# Fitting a nanobody to the strands of a cupin domain

The site on this Cupin type-2 domain-containing protein posed a problem of mixed chemistry. Its strands displayed leucines and a tyrosine among charged side chains, most of them acidic. A binder had to cover the nonpolar surface without stripping water from charges that it could not pair. Every structure and binding effect described here came from computation, not experiment.

Target sequence: MQQLPTFPTISPDDGVERTVLSEAPELMVVSFRFKTGAEGKLHSHPHVQSTYVASGSFRFYRDGEAYDLQKGDSLVVPGHIEHGCLCLEEGELIDCFTPRRDDFL

Starting nanobody: QLQLVESGGGLVQAGGSLRLSCTASGSSELMGWFRQGPGKEREFVAYIDTINGKTYYADSVKGRFTISRDNAKNTLYLQMNSLKSEDTAVYYCAAFVPRGPSLGVWGKGTRVTVSS

This is the structural model for those sequences.
């Protein structure tokens, strides 16, 4: 039986936990768990990001526009586009990046 | 520049009530309260969606605290009932905007002390 690699959970900010789930140079999947009220600070990066709401609810900001996201919702953040979020109900975002975020390794 | 000024803090006995106010110089789609107790990190208390009125609370304050807003006065309130010594903190008003150097703008805070 082969075991998948595991990655540490770290806390990049208050009320936020980040865990890399899988990665290759071309693609990375990351779990972000948020307590109610926690903030994913505004930032940008060259990587294209797809965000999927696994649980909870979020006010997601992309390019100055706000989107209320619930479980099952997903959106794409193109490269270099400013984005962030506020967790309205405790939950989890699954972020996919292409290429991988080397700064998370 | 959005500015927030909190008021209404003070000393109150456990089991008592207190109402905090926050006057804002502009509008925001989401406003809230955070608090920081002695030697602790700042923690979320409540949010209110200023458009649809939906409210969100930390588990530790559910059923005891109520966030509300008077849109005409551009004033945010936090009604705190059944206060406990654990509620002792500096309370910060916050407003969240989609386009700024950060998502949140914060007031200077108002101190609440709950004595047992």
């Amino acid at each position: 039986m082969q075991q998948l690699p595991t990655f540490p959970t770290i806390s990049p900010d208050d009320g936020v936990e980040r865990t890399v789930l899988s990665e290759a140079p071309e693609l990375m999947v990351v779990s972000f768990r948020f307590k109610t009220g926690a903030e994913g600070k505004l930032h940008s990066h060259p990587h294209v990001q797809s965000t999927y709401v696994a649980s909870g609810s979020f006010r997601f900001y992309r390019d100055g526009e706000a989107y209320d996201l619930q479980k099952g919702d997903s959106l794409v953040v193109p490269g270099h586009i400013e984005h962030g979020c506020l967790c309205l109900e405790e939950g989890e975002l699954i972020d996919c990046f292409t290429p991988r975020r080397d700064d998370f390794l | 520049q959005l500015q927030l000024v909190e008021s209404g803090g003070g000393l109150v006995q456990a089991g008592g009530s207190l109402r905090l106010s926050c006057t804002a110089s502009g509008s925001s789609e989401l406003m809230g309260w955070f608090r920081q107790g002695p030697g602790k990190e700042r923690e979320f208390v409540a949010y209110i969606d200023t458009i649809n009125g939906k409210t969100y609370y930390a588990d530790s304050v559910k059923g005891r605290f109520t966030i509300s807003r008077d849109n005409a006065k551009n004033t945010l309130y936090l009604q705190m009932n059944s206060l406990k010594s654990e509620d002792t903190a500096v309370y910060y008003c916050a407003a969240f905007v989609p386009r700024g150097p950060s998502l949140g703008v914060w007031g200077k805070g108002t101190r609440v002390t709950v004595s047992s």

Numbering runs sequentially along each chain and follows no antibody scheme. Each variant was made from, and compared with, the best design so far, called the incumbent.

## The far end of CDR3

Ser102, in the binder's third complementarity-determining region (CDR3), only grazed target Leu42. With Ser102 to Tyr, predicted binding was much weaker. The variant could not be placed reliably on the target, so its contacts were unknown, but a phenol ring may have needed more room than this part of the loop had.

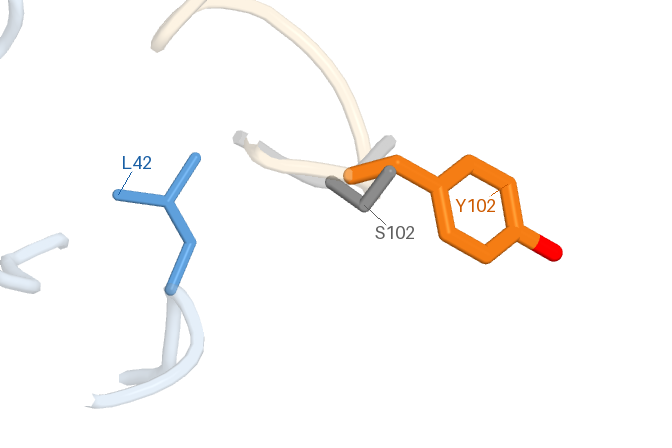
Ser102 to Tyr near target Leu42, with the old side chain gray, the new one orange and target residues blue. The close-ups each come from a single predicted structure, whose polar contacts are dashed; the text counts only contacts that most of the models share.

Next door, Leu103 to His changed a binder residue that nestled against target Glu39, Leu42, Tyr61, Cys85 and Leu86. The variant was expected to be a much weaker binder, and no trustworthy complex emerged. A flat, polar imidazole was probably a poor substitute for a branched hydrocarbon on this largely nonpolar patch.

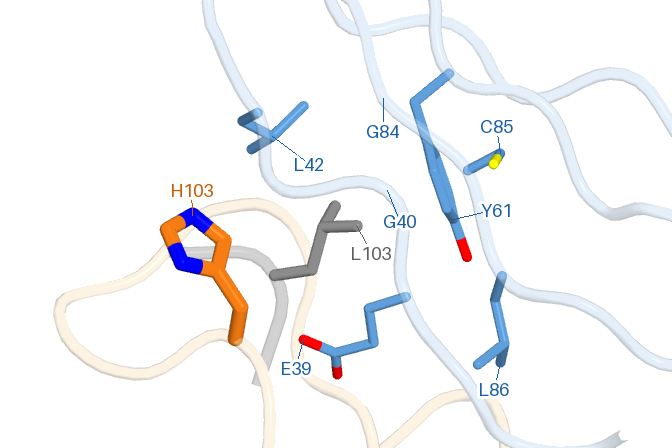
Leu103 to His among target Glu39, Gly40, Leu42, Tyr61, Gly84, Cys85 and Leu86.

## Around target Leu88

Binder Tyr47, just before CDR2, hydrogen-bonded to the backbone of target Gly37 and lay against Gly37 and Leu88. Tyr47 to Asn was predicted to be strongly deleterious, leaving the binding geometry uncertain. Asparagine can form hydrogen bonds, but it likely lacked the reach and packing surface of the ring.

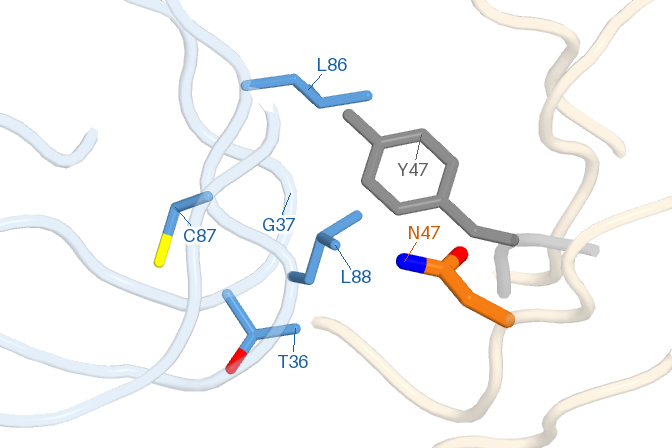
Tyr47 to Asn with target Thr36, Gly37, Leu86, Cys87 and Leu88.

Tyr47 to Lys put a longer, charged chain in place of the same ring. Predicted binding was weaker, again without a dependable bound model. Together, the two substitutions suggested that a broad aromatic face suited this spot.

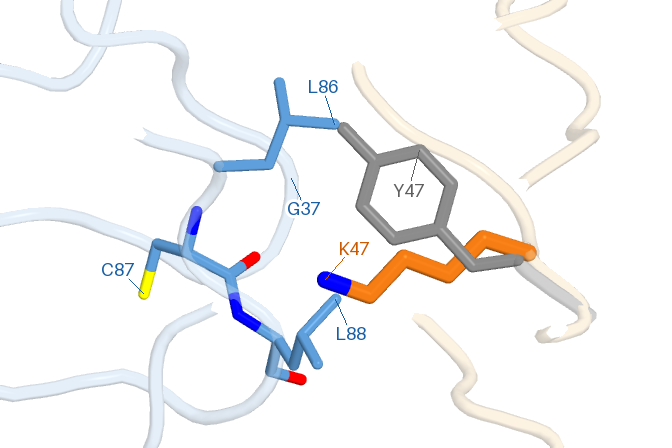
Tyr47 to Lys, overlaid on the incumbent's pose, with target Gly37, Leu86, Cys87 and Leu88.

In CDR1, Leu30 to Ile rearranged another side chain that rested on target Leu88. This variant was expected to be a weaker binder, and its placement was unresolved. Since the two isomers are similarly hydrophobic, shape was the likelier cause: isoleucine branches closer to the backbone.

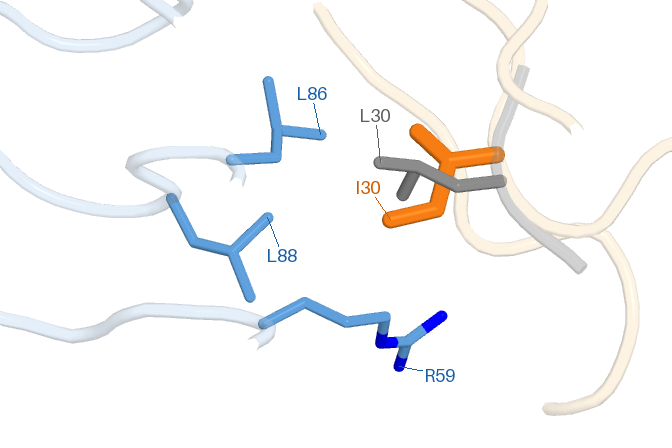
Leu30 to Ile with target Arg59, Leu86 and Leu88.

## The start and middle of CDR3

Binder Arg99 leaned on target Gly64. When Arg99 to Phe exchanged its flexible, charged chain for a ring, predicted binding became much weaker. No convincing complex was obtained. The position may have favored a side chain that was comfortable in water.

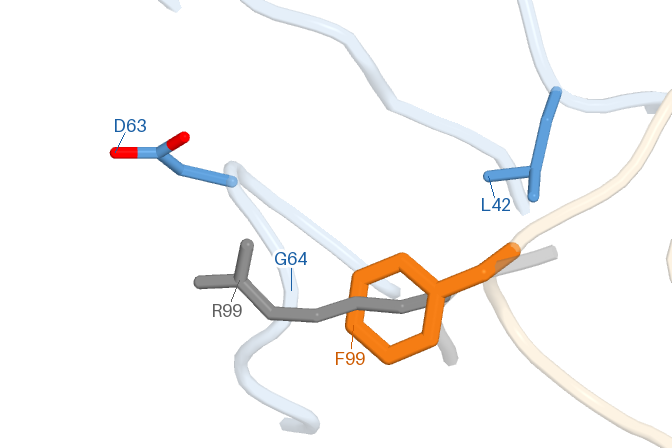
Arg99 to Phe with target Leu42, Asp63 and Gly64.

Phe96 to Tyr added a hydroxyl to the binder ring that sat against target Leu86. The mutation was predicted to be deleterious, and the new contacts could not be assigned. Perhaps the rigid ring held its hydroxyl where no partner could compensate for lost water.

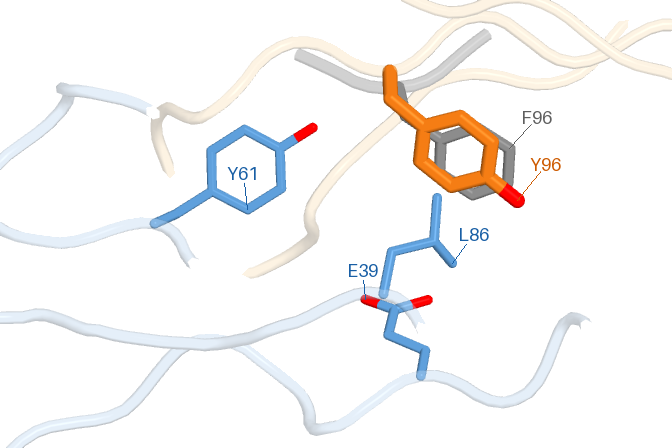
Phe96 to Tyr with target Glu39, Tyr61 and Leu86.

Pro101 to Ser altered a binder residue with no consistent target contact. Predicted binding was stronger, and this variant became the incumbent. The serine only brushed target Leu42, too little to explain the gain. Because proline restricts the backbone, its removal may have let CDR3 settle more comfortably.

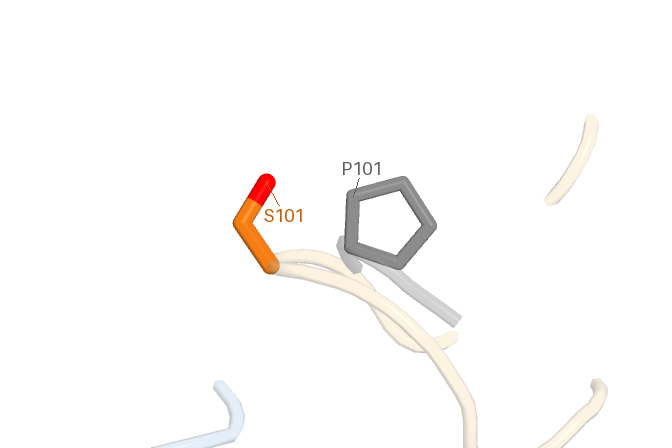
Pro101 to Ser, with no target residue near enough to be drawn.

With Ser101 carried forward, Gly100 to Phe changed a binder residue that lightly touched target Leu42 and Glu82. The result was expected to be a much weaker binder and had no well-defined bound arrangement. Glycine permits backbone angles that other residues resist, so the substitution may have distorted the turn as well as adding bulk.

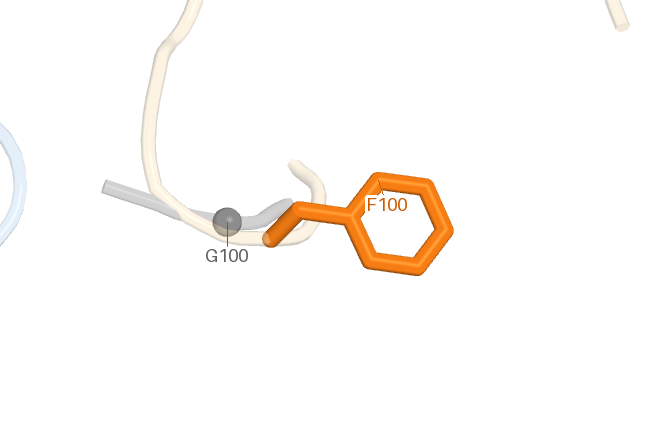
Gly100 to Phe, with no target residue within drawing range.

## CDR1 and the flank of CDR2

Binder Glu29 made a backbone hydrogen bond with target Arg59. Shortening it, Glu29 to Asp, was predicted to be neutral, and the incumbent stayed. Aspartate kept the bond, which plausibly depended little on side-chain length.

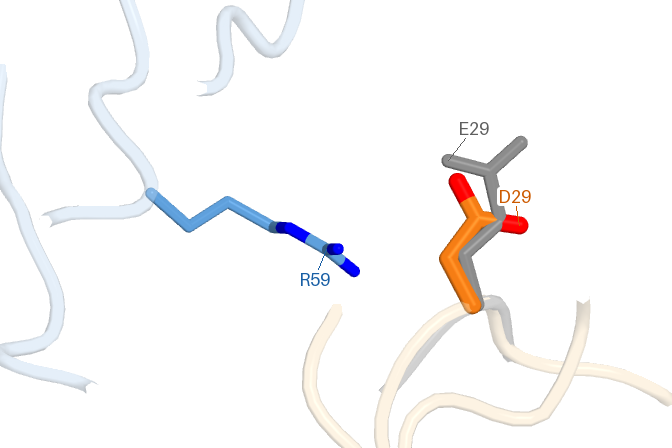
Glu29 to Asp beside target Arg59.

Tyr56 to Phe removed a hydroxyl from the binder ring that covered target Leu88 and Glu89. Predicted binding was essentially unchanged, and the mutation was not kept. Phenylalanine met the same two residues, suggesting that the ring supplied the useful contact.

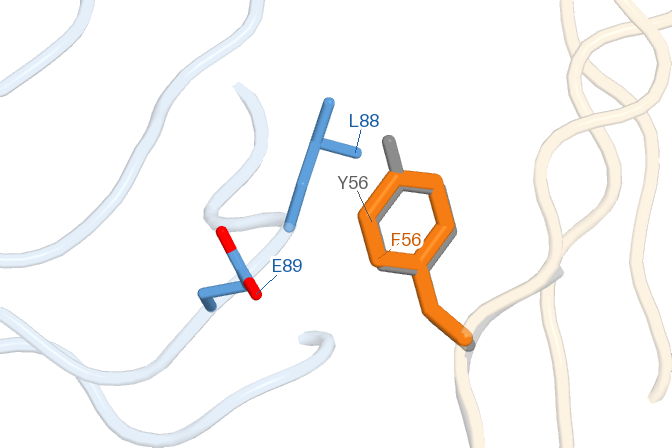
Tyr56 to Phe with target Leu88 and Glu89.

Back in CDR1, Leu30 to Phe enlarged the side chain touching target Leu88. This was predicted to be strongly deleterious, and the variant's orientation on the target was in doubt. With isoleucine also disfavored, the position appeared to need leucine's particular shape as well as its hydrophobicity.

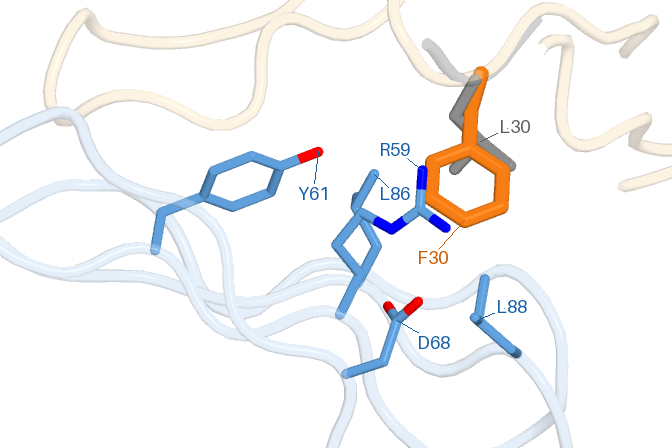
Leu30 to Phe, overlaid on the incumbent's pose, with target Arg59, Tyr61, Asp68, Leu86 and Leu88.

## CDR3 against target Leu42 and Leu86

In the incumbent, binder Arg99 now made only glancing contact with target Leu42. Arg99 to Lys left predicted binding about the same and was not adopted. Lysine found no lasting target partner, so arginine's guanidinium group seemed dispensable when a flexible, positive chain remained.

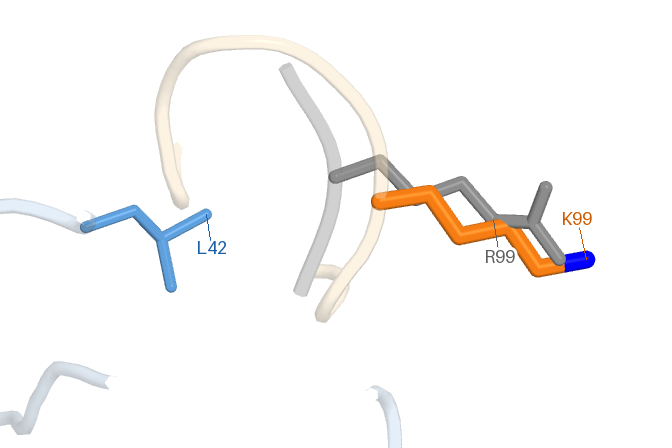
Arg99 to Lys near target Leu42.

Binder Ser102 skimmed target Glu39 and Leu42 in this background. Ser102 to Trp produced a variant expected to be a much weaker binder, with no reliable fit to the site. As with tyrosine, crowding was a plausible cause. A residue that makes little contact does not necessarily have free space around it.

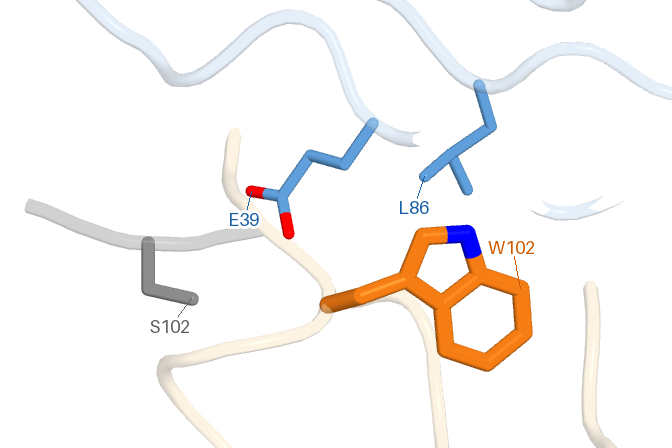
Ser102 to Trp, overlaid on the incumbent's pose, with target Glu39 and Leu86.

Phe96 to Leu offered target Leu86 a smaller aliphatic partner in place of the binder's ring. Predicted binding was much weaker, and the complex was too uncertain to interpret. Leucine may have lacked the reach needed here, since hydrophobic character alone did not seem to suffice.

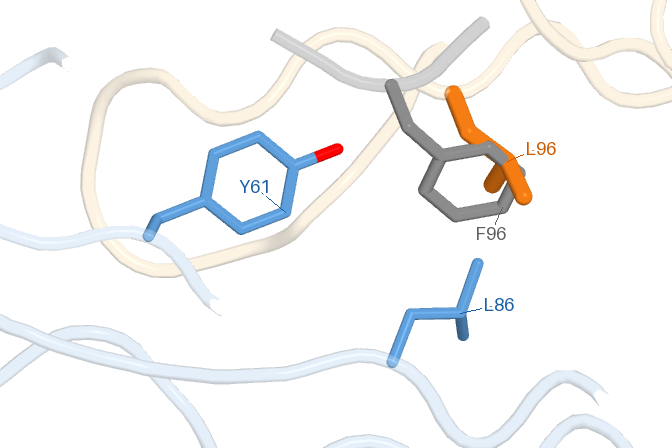
Phe96 to Leu with target Tyr61 and Leu86.

Leu103 to His was then repeated with Ser101 present. Here the binder's leucine contacted target Glu39, Leu42, Tyr61, Cys85 and Leu86, and also made a backbone hydrogen bond to Glu39. Once more the mutation was predicted to be strongly deleterious and yielded no credible complex. The agreement across backgrounds supported a role for leucine as a nonpolar anchor.

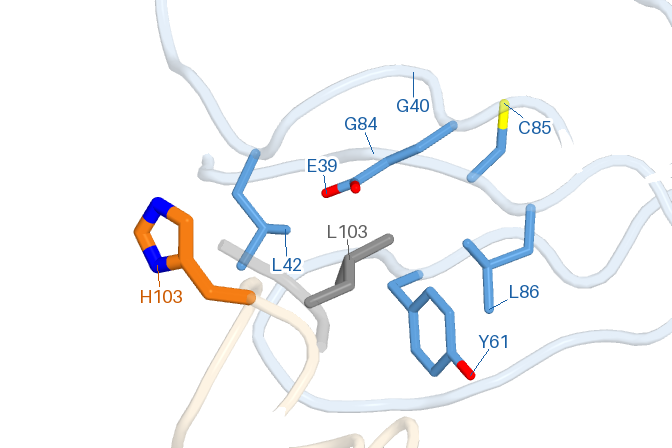
Leu103 to His, overlaid on the incumbent's pose, with target Glu39, Gly40, Leu42, Tyr61, Gly84, Cys85 and Leu86.

Arg99 to Tyr replaced the binder arginine at the fringe of target Leu42. The variant was expected to be a weaker binder. Tyrosine made the same faint contact, so the contacts did not explain the loss. With lysine tolerated and both rings disfavored, flexibility or positive charge may have mattered.

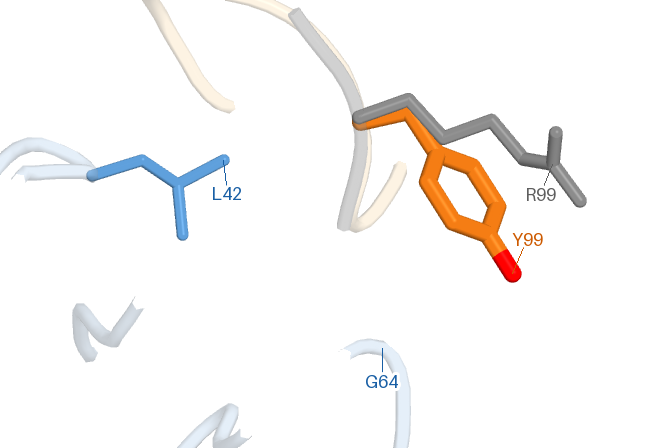
Arg99 to Tyr with target Leu42 and Gly64.

## The strands around target Arg59 and Leu86

Asp49, in the binder's CDR2, formed a salt bridge with target Arg59 while lying near the like charge of target Asp68. With Asp49 to Glu, predicted binding was much weaker, and no secure placement was found. The extra methylene may have moved the carboxylate out of line with the arginine or closer to the target's aspartate.

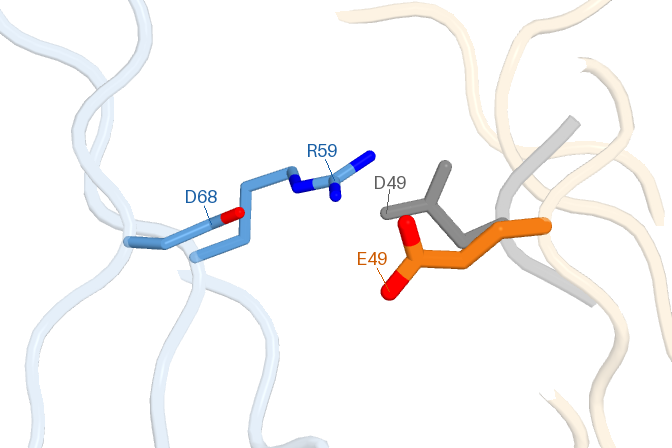
Asp49 to Glu with target Arg59 and Asp68.

Phe96 to Arg put a long, charged side chain in place of the binder ring on target Leu86. The mutation was predicted to be strongly beneficial, and the variant became the incumbent. Arginine still lay against Leu86 and added a salt bridge with target Glu39 and a backbone hydrogen bond with target Tyr61. Its hydrocarbon stem probably preserved the packing while its tip paired with the acid, a combination that neither tyrosine nor leucine could offer.

The gain came despite losses elsewhere. Binder Glu29 gave up its backbone hydrogen bond to target Arg59, and binder Tyr47 lost both its hydrogen bond and its packing with target Gly37.

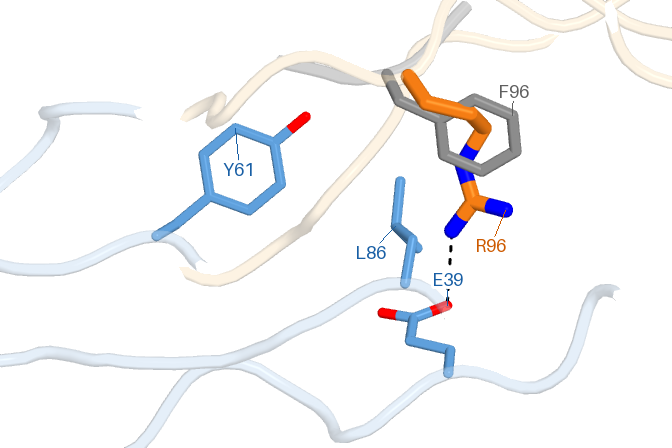
Phe96 to Arg with target Glu39, Tyr61 and Leu86.

## The whole interface

The best design overall carried Pro101 to Ser and Phe96 to Arg. It was expected to be a much stronger binder than the starting nanobody, although confidence in its modelled interface was only moderate.

Final nanobody: QLQLVESGGGLVQAGGSLRLSCTASGSSELMGWFRQGPGKEREFVAYIDTINGKTYYADSVKGRFTISRDNAKNTLYLQMNSLKSEDTAVYYCAARVPRGSSLGVWGKGTRVTVSS

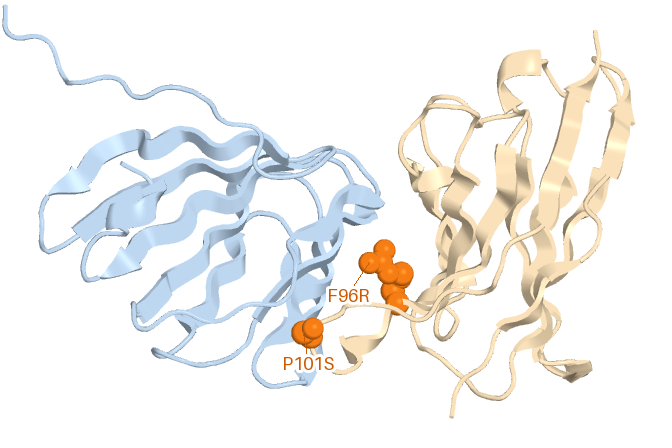
The final complex, with the target pale blue, the binder pale orange and the side chains that differ from the start as orange spheres.

The predictions favored closely fitted nonpolar contacts bordered by paired charges. On the binder, this meant Leu103 on the patch around target Tyr61 and Leu86, with Leu30 and Tyr47 against target Leu88 and either tyrosine or phenylalanine beside them at position 56. Binder Arg96 paired with target Glu39, and the short binder Asp49 paired with target Arg59. Binder Phe44 also packed against target Thr36 and Gly37, and binder Pro98 against target Tyr61, though neither was varied.

Within CDR3, the predictions favored glycine at 100, serine at 101 and 102, and a flexible, positive residue at 99. They argued against aromatic rings at binder positions 99, 100 and 102, histidine at 103, tyrosine or leucine at 96, and loss of the ring at 47. Even conservative changes were disfavored at binder Leu30 and Asp49, where this target appeared to select for shape and length as much as for chemical class.